# Interface mutations in a minibinder against the Streptococcus arginine repressor

The target is the arginine repressor from Streptococcus, possibly a single domain of it.

Target sequence: MRHSNADKDQRQALIRALIQGQPVRGQKEIRDYLEAQGILATQATVSRDLKEMGVLKGPDAAYQFQASAKKSPILELAVQNQMISLRVVPGQALLLKREIWARFSKDLFSILSDDDTVLLILKKGVEPSLLKHSLEKW

Starting binder sequence: SSPLFQLAVRKMRRLLARKRRRWLRTGTEHARRRYLLYQARAARVMLYLLGEPDDEDAPDPDPDLDAD

The predicted pose of the binder on its target:
């Protein structure tokens, strides 16, 4: 029988409870806790779990959850000539436009938005695939 | 013309109409200035998309013009 996502969910719930209940400064403490709960996990598995959960060491070397992971608002992307069109979660286009402008303003002739669309108009000589690649990873 | 060009035209027309309505509703100098700035930006973008030479180093007047 292969382990299910429910088994992963249970393991990560235990890790969350441990980190939220006390300062945790090493993976050994996490693995010992899991073992006490009947779960054997490799160092690689725990490391993957911490990454998936957005857990980092803070200034005191204890694990803590980073701020809410930002999910990209970009739903669709199209490129034609020196234009890139983004379809965006309704209501999030203006913020996305401001973020894109802050990063790429020297590459843009203009940028436009309404409630669900951001339209980038690139300067001549700017390669659209460069911005496309960055936007796909947003 | 291309599908993205037509999209750009529709978006600029919608935003220009929205800026005009806000100016007419409020009557403020701020709203008037934003309408005129967007009108100038839209014209500049249209000429650029049609292939006319332009000063690409001239700054966009205000990247937040799309906001109400």
């Amino acid at each position: 029988m292969r382990h299910s996502n429910a088994d992963k969910d249970q393991r990560q719930a235990l890790i969350r409870a441990l980190i939220q209940g006390q300062p945790v400064r090493g993976q050994k403490e996490i693995r010992d806790y899991l073992e006490a709960q009947g779960i054997l996990a490799t160092q690689a598995t725990v490391s993957r779990d911490l990454k998936e959960m957005g857990v980092l060491k803070g200034p005191d070397a204890a694990y803590q959850f980073q701020a809410s992971a930002k999910k990209s608002p970009i739903l669709e992307l199209a490129v034609q000539n020196q234009m890139i069109s983004l379809r965006v979660v309704p209501g999030q286009a203006l913020l996305l436009k401001r973020e894109i402008w802050a990063r790429f303003s020297k590459d843009l002739f203009s940028i436009l938005s309404d409630d669900d669309t951001v339209l980038l108009i690139l300067k001549k000589g700017v390669e659209p695939s460069l911005l496309k690649h960055s936007l796909e990873k947003w | 013309s291309s599908p993205l060009f037509q999209l750009a035209v529709r978006k600029m027309r919608r935003l220009l109409a929205r800026k005009r309505r806000r100016w007419l509703r409020t009557g403020t100098e701020h709203a008037r200035r934003r309408y005129l700035l967007y009108q100038a930006r839209a014209a500049r973008v249209m000429l650029y998309l049609l292939g006319e030479p332009d000063d690409e180093d001239a700054p966009d007047p205000d990247p937040d013009l799309d906001a109400d």

All structures and binding outcomes described here come from computation, not from experiment.

## The binder helices and the target strands

The first mutant is Leu15→Gln/Arg41→Lys. In the starting binder, Leu15 of helix 1 grazes target Ser113, and Arg41 of helix 2 lightly contacts target Ser110, Ile111 and Leu112. The pair is predicted to strengthen binding greatly and becomes the baseline. Gln15 and Lys41 hydrogen-bond to the target backbone at Ser113 and Ile111, respectively. Satisfying these strand groups probably outweighs placing Lys41 near the positive target Lys97, although neither mutation can be credited alone.

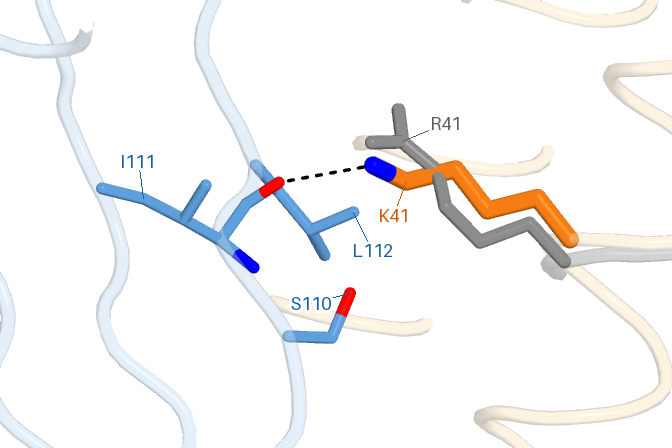
Arg41→Lys beside target Ser110, Ile111 and Leu112, with the old side chain gray, the new one orange and target residues blue. Each close-up shows one of several predicted models, with close polar atoms joined by dashes; the text goes by what most predictions agree on, which may be fewer bonds.

Leu4→Arg/Glu56→Met alters helix 1 and the binder's C-terminal loop. Leu4 rests against target Gln80, Met83 and Ser85, while Glu56 contacts and hydrogen-bonds to target Lys123 and Lys124. Computed binding goes down, and the mutant is dropped. Arg4 keeps most of leucine's contacts and hydrogen-bonds to target Ser85, but Met56 has no lasting partner. Either the added charge or the released loop could be responsible.

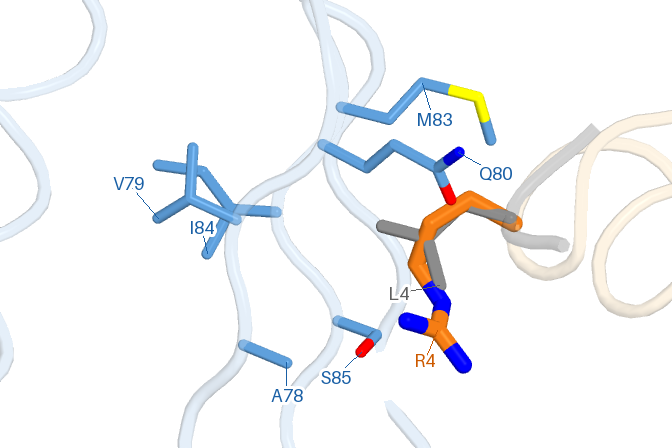
Leu4→Arg with target Gln80, Met83, Ser85 and their neighbors.

Leu4→Ile/Glu56→Gln changes the same residues, which face target Met83 and Lys124, respectively. Predicted binding is about the same, so the baseline stays. Ile4 covers the leucine site plus target Ala78 and Val79, and Gln56 reproduces the glutamate contacts, suggesting that these do not require a negative charge.

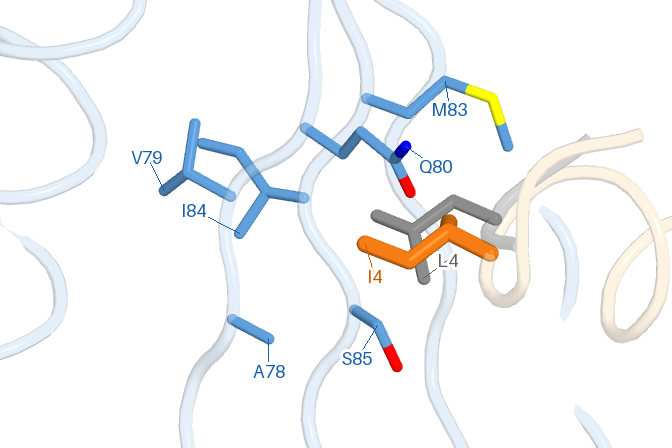
Leu4→Ile with target Ala78, Val79, Gln80, Met83 and Ser85.

Arg44→Trp replaces a helix 2 residue that lies against target Phe109 and hydrogen-bonds to its backbone. This mutant is predicted to bind more weakly and is discarded. Trp44 hardly reaches that phenylalanine, and binder Asp54, Glu56 and Asp60 also lose contacts. The bulky ring may fit poorly and disturb the loop.

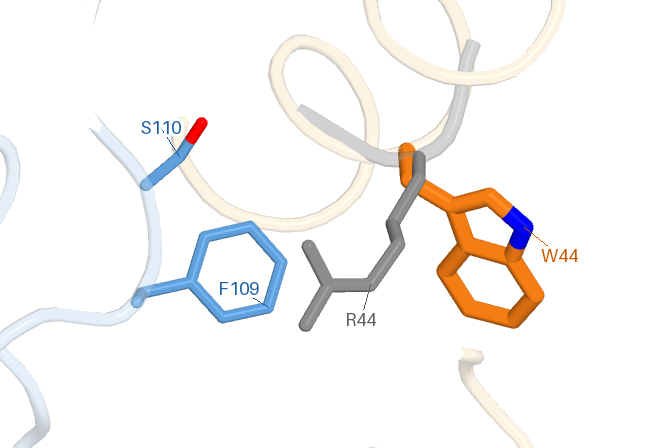
Arg44→Trp next to target Phe109 and Ser110.

In helix 1, Lys11→Ile removes a side chain that contacts target Thr117 and forms a salt bridge with target Asp114. The result is a predicted gain, and the mutant becomes the baseline. Ile11 sits against target Leu112, Asp114 and Leu119, while binder Leu7 takes up contact with target Thr117. Covering the two leucines is probably worth more than a salt bridge that must compete with water.

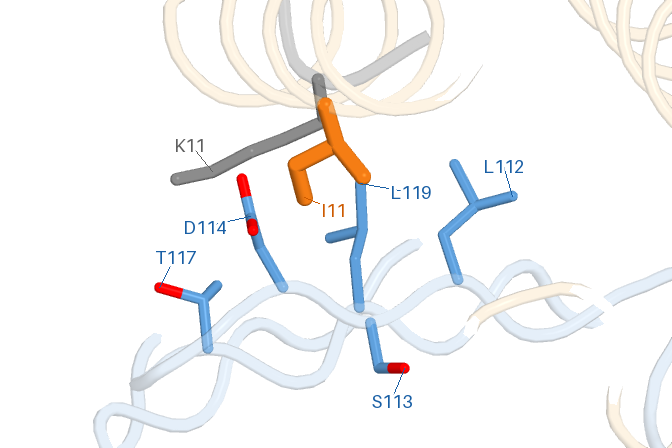
Lys11→Ile among target Leu112, Asp114, Thr117 and Leu119.

Leu4→Asn/Gln15→Lys replaces the leucine on target Gln80, Met83 and Ser85, along with the glutamine bonded to target Ser113. Computed binding holds steady, and neither mutation is kept. Asn4 hydrogen-bonds to target Ser85 and the backbone of Gln80 and Met83, whereas Lys15 loses the glutamine's bond. The effects may cancel, or both may be small.

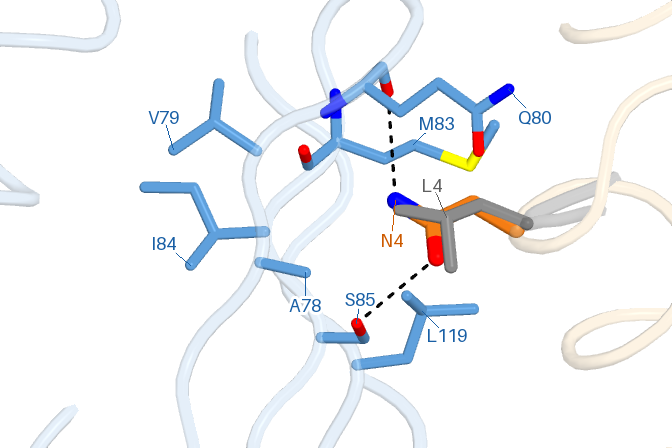
Leu4→Asn with target Gln80, Met83, Ser85 and Leu119.

Lys41→Val removes a lysine that now hydrogen-bonds to target Ser110 and Ile111 and touches Leu112. No clear change in binding is predicted, and Lys41 stays. Val41 makes no persistent contact, so the lysine's bonds appear dispensable here. New contacts from binder Leu49 to target Ile121 and binder Pro61 to target Trp101 may compensate.

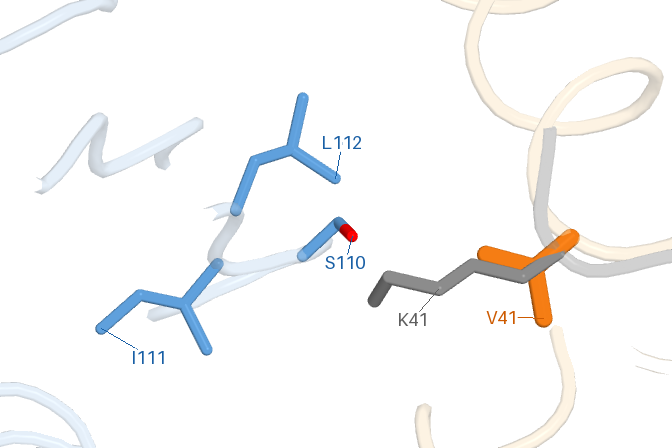
Lys41→Val opposite target Ser110, Ile111 and Leu112.

## The binder loop and the target helix

Pro3→Glu/Pro63→Val exchanges two prolines that only brush target Gln80 and Lys97, respectively. The complex is predicted to be about as stable as the baseline, which is retained. Both new residues bond to those partners through their backbones, and Val63 also meets target Trp101. Loss of the salt bridge from binder Asp62 to target Lys97 may offset these additions.

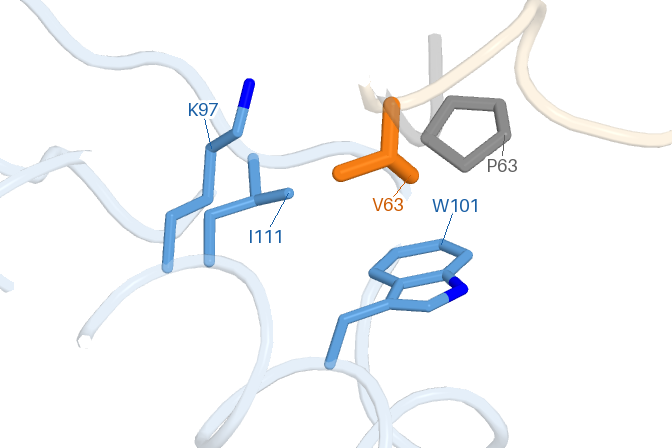
Pro63→Val near target Lys97, Trp101 and Ile111.

Asp57→Asn/Asp64→Ala neutralizes two loop residues that form salt bridges with target Lys123 and Arg98, respectively. There is no appreciable predicted gain or loss, and the pair is set aside. Hydrogen bonds from Asn57 and the Ala64 backbone replace the bridges, which probably contribute little net stability.

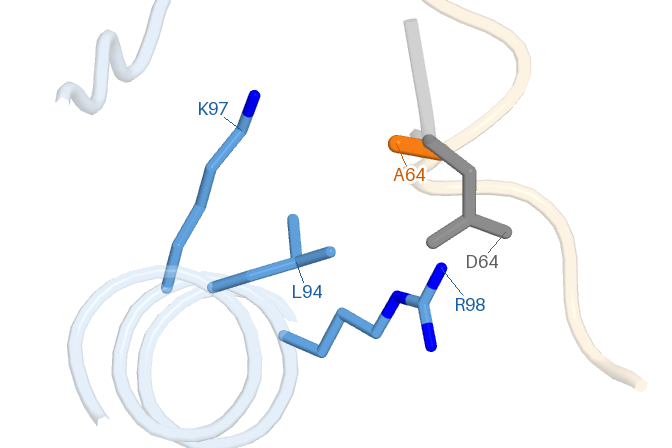
Asp64→Ala near target Leu94, Lys97 and Arg98.

Arg44→Val/Asp64→Glu changes the binder's partners for target Phe109 and Arg98. Predicted affinity stays level, and the baseline stands. Glu64 preserves the salt bridge, and Val44 still leans on the phenylalanine without bonding to its backbone. The earlier tryptophan result therefore seems to reflect poor fit more than a missing hydrogen bond.

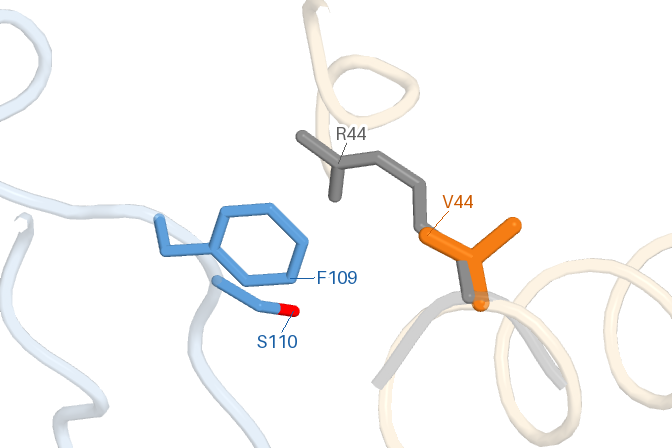
Arg44→Val next to target Phe109 and Ser110.

## Binder contacts across the target strands

Ile11→Arg/Glu56→Asn replaces the isoleucine on target Leu112, Asp114 and Leu119 and the glutamate on target Lys123 and Lys124. The pair is predicted to destabilize the complex severely and is rejected. Arg11 forms a salt bridge with target Asp114 but leaves both leucines, and the shorter Asn56 scarcely reaches the lysines. Binder Leu7, Gln15 and Lys41 also lose contacts. Lost nonpolar packing at position 11 is a likely cause, though the loop mutation may contribute.

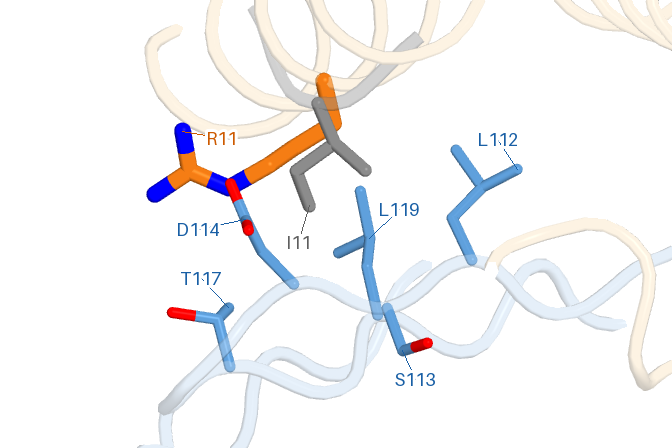
Ile11→Arg among target Leu112, Asp114, Thr117 and Leu119.

Leu4→Phe/Phe5→Arg alters adjacent binder residues, the first in firm contact with target Met83 and the second just skimming it. Modelled binding is essentially unchanged, and neither mutation is carried forward. Phe4 spreads onto target Ala78, Val79 and Ile84, while Arg5 remains peripheral. Binder Ile11 loses contact with target Leu119, which may cancel any benefit from the larger ring.

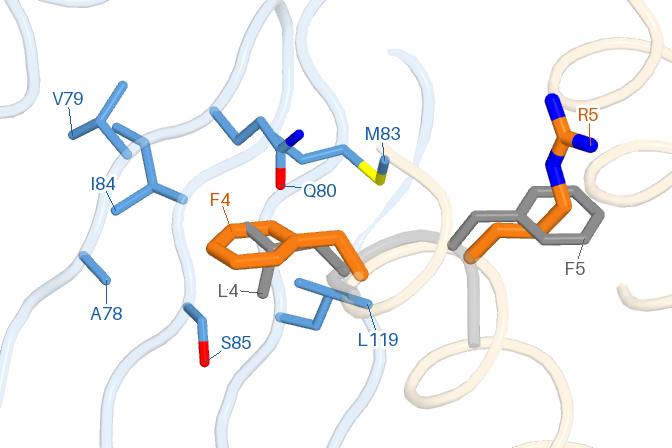
Leu4→Phe/Phe5→Arg with target Ala78, Val79, Gln80, Met83, Ile84 and Ser85.

Leu4→Val/Asp60→Ala shortens the leucine on target Gln80, Met83 and Ser85, and an aspartate that touches target Trp101 and hydrogen-bonds to Ser110 and Ile111. The mutant is predicted to bind about as tightly as the baseline and is not adopted. Val4 no longer reaches the serine, and Ala60 keeps only a glancing contact with the tryptophan. Binder Pro61 and Pro63 gain contacts, so the loop may have alternative ways to settle.

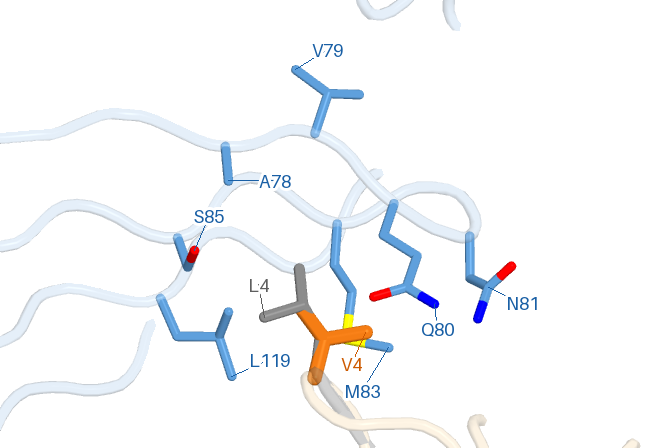
Leu4→Val with target Gln80, Met83, Ser85 and nearby residues.

Ala8→Ile enlarges a helix 1 residue that is just within reach of target Leu112 and Leu119. The mutation is predicted to weaken binding, so alanine stays. Ile8 contacts both leucines as well as target Met83 and Ile121, but binder Ile11 loses target Leu112 and binder Leu7 loses target Thr117. Although its chemistry suits this nonpolar patch, the extra bulk probably shifts the helix.

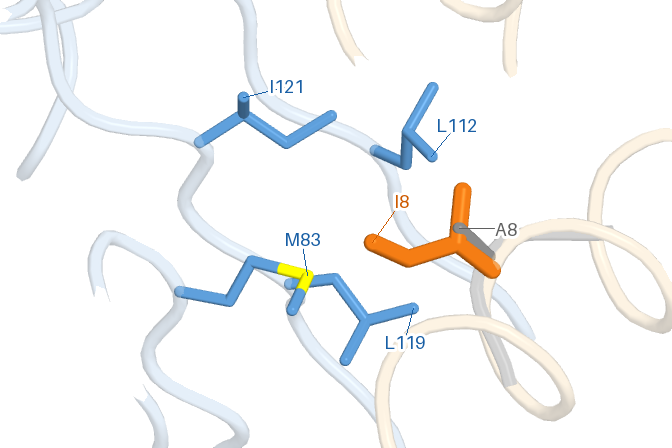
Ala8→Ile facing target Met83, Leu112, Leu119 and Ile121.

Tyr48→Asp removes a helix 2 side chain that lies against target Phe109, Ile121 and Lys124 and bonds to the target backbone at Leu122 and Lys124. Computed binding hardly moves, and the tyrosine is retained. Asp48 keeps only the phenylalanine contact, and binder Glu56 and Asp57 lose interactions too. The contacts do not explain this tolerance.

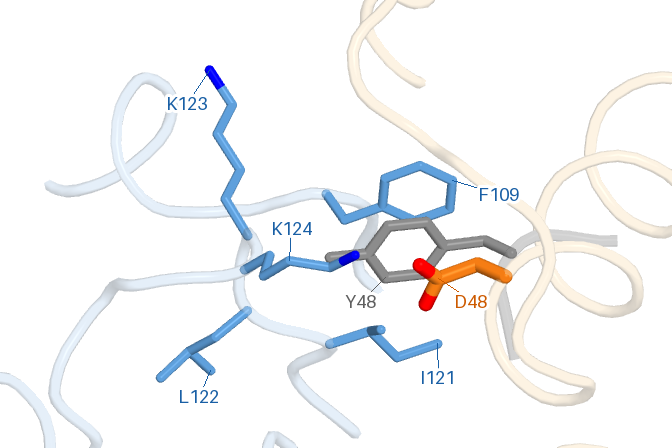
Tyr48→Asp with target Phe109 and Ile121 through Lys124.

Ile11→Glu/Glu56→Trp again changes the residue covering target Leu112 and Leu119 and the one beside target Lys123 and Lys124. A large predicted loss follows, leaving the baseline in place. Glu11 gives up the nonpolar contacts and brings negative charge close to target Asp114, while Trp56 finds no stable partner. Repulsion and lost packing plausibly add up, but the two mutations are not separated.

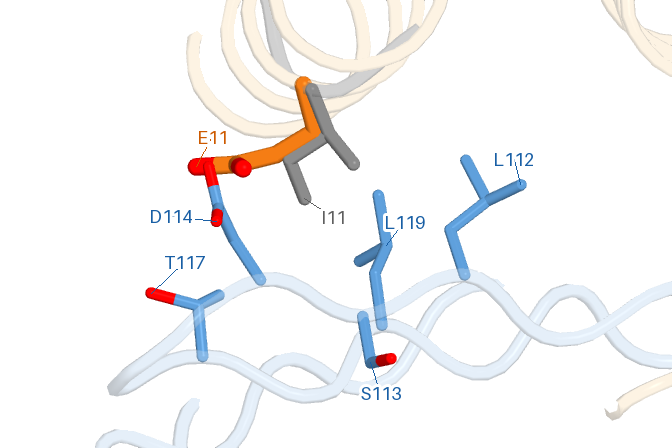
Ile11→Glu among target Leu112, Asp114, Thr117 and Leu119.

## The binder loop and C terminus

Asp64→Leu/Asp66→Leu removes salt bridges to target Arg98 and Lys97, together with hydrogen bonds from Asp66 to target Ser113. Predicted stability is much the same, and the baseline is unchanged. Neither leucine settles on the target, which suggests that these polar contacts near the chain end add little.

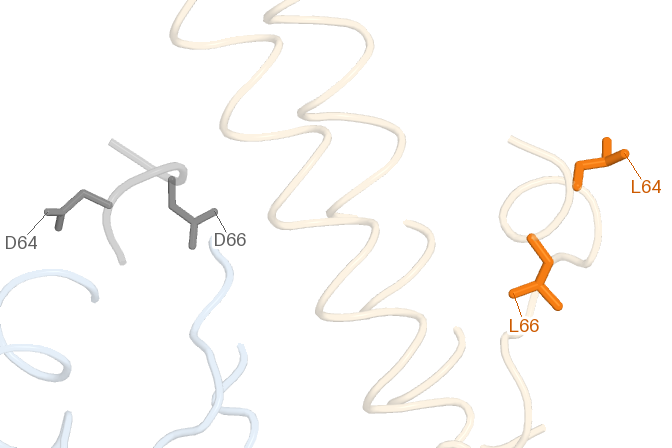
Asp64→Leu/Asp66→Leu, with the old binder superimposed on the new pose and no target residue near enough to draw.

Asp54→Val/Ala67→Phe replaces an aspartate lying against target Phe109 and an alanine in faint contact with target Leu94. This mutant is predicted to bind more tightly and becomes the baseline. Val54 keeps the contact with target Phe109, but Phe67 has no consistent partner. Binder Ile11, Glu56 and Leu65 gain contacts with target Ser113, Phe109 and Lys97, respectively. Valine may suit the aromatic surface better than a carboxylate does, although the gain belongs to the pair.

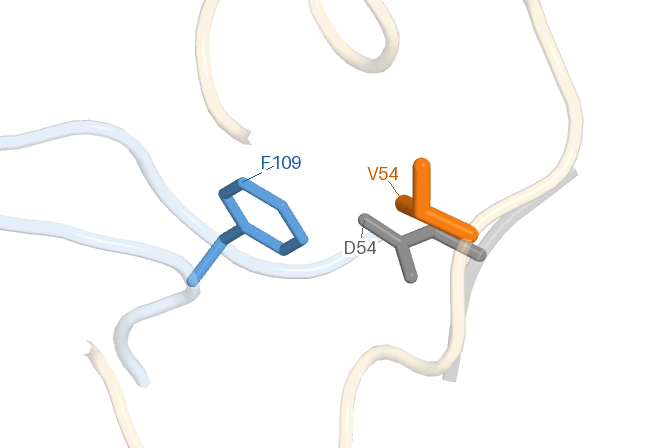
Asp54→Val beside target Phe109.

Leu65→Tyr changes a loop residue resting on target Lys97, Arg98 and Trp101. Computed binding is comparable, so leucine is kept. Tyr65 trades the arginine contact for a hydrogen bond to the backbone of target Ile111, and binder Phe67 now touches target Arg98. The exchange appears to be roughly even.

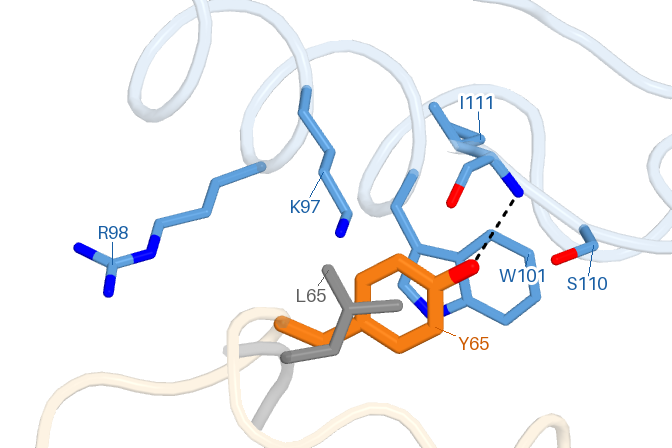
Leu65→Tyr with target Lys97, Arg98, Trp101, Ser110 and Ile111.

## The whole interface

The best design carries Lys11→Ile/Leu15→Gln/Arg41→Lys/Asp54→Val/Ala67→Phe. It is predicted to bind far more tightly than the starting binder, and its interface is modelled with confidence.

Final binder sequence: SSPLFQLAVRIMRRQLARKRRRWLRTGTEHARRRYLLYQAKAARVMLYLLGEPVDEDAPDPDPDLDFD

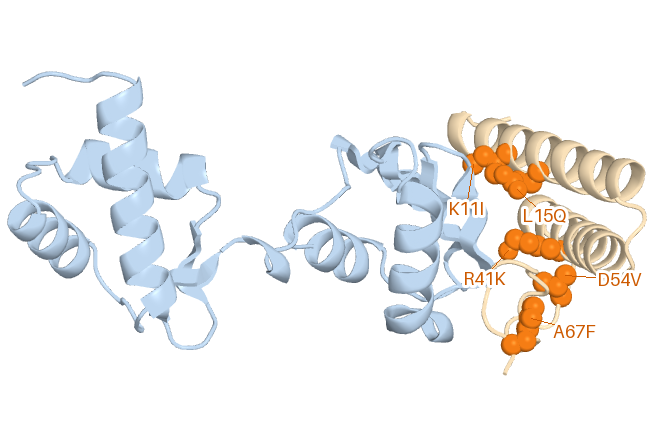
The final complex, with the target pale blue, the binder pale orange and side chains that differ from the start as orange spheres.

The predictions favor a binder that covers target Leu112 and Leu119 with well-fitted nonpolar side chains. Isoleucine at binder position 11 has the clearest support, with Leu7 and Met12 alongside it and a small alanine at position 8. In the final model, binder Arg14 and Arg18 supply the salt bridges to target Asp114, leaving position 11 free to pack.

Around this patch, the predictions favor binder Gln15 with Lys41, which hydrogen-bond to the target strand, although each can be replaced with little predicted effect. Target Phe109 is covered by binder Arg44, Tyr48 and Val54, the last favored only as tested with Phe67. Binder position 56 keeps its contacts as glutamate or glutamine, position 4 accepts varied uncharged residues, and the loop salt bridges tested appear dispensable.

The predictions disfavor extra bulk at binder position 8, tryptophan at 44 and charge of either sign at 11. Arginine at 4 and methionine, asparagine or tryptophan at 56 also warrant caution, though they appear only in double mutants. Added contacts alone do not reliably improve predicted binding, particularly when they displace those of neighboring residues.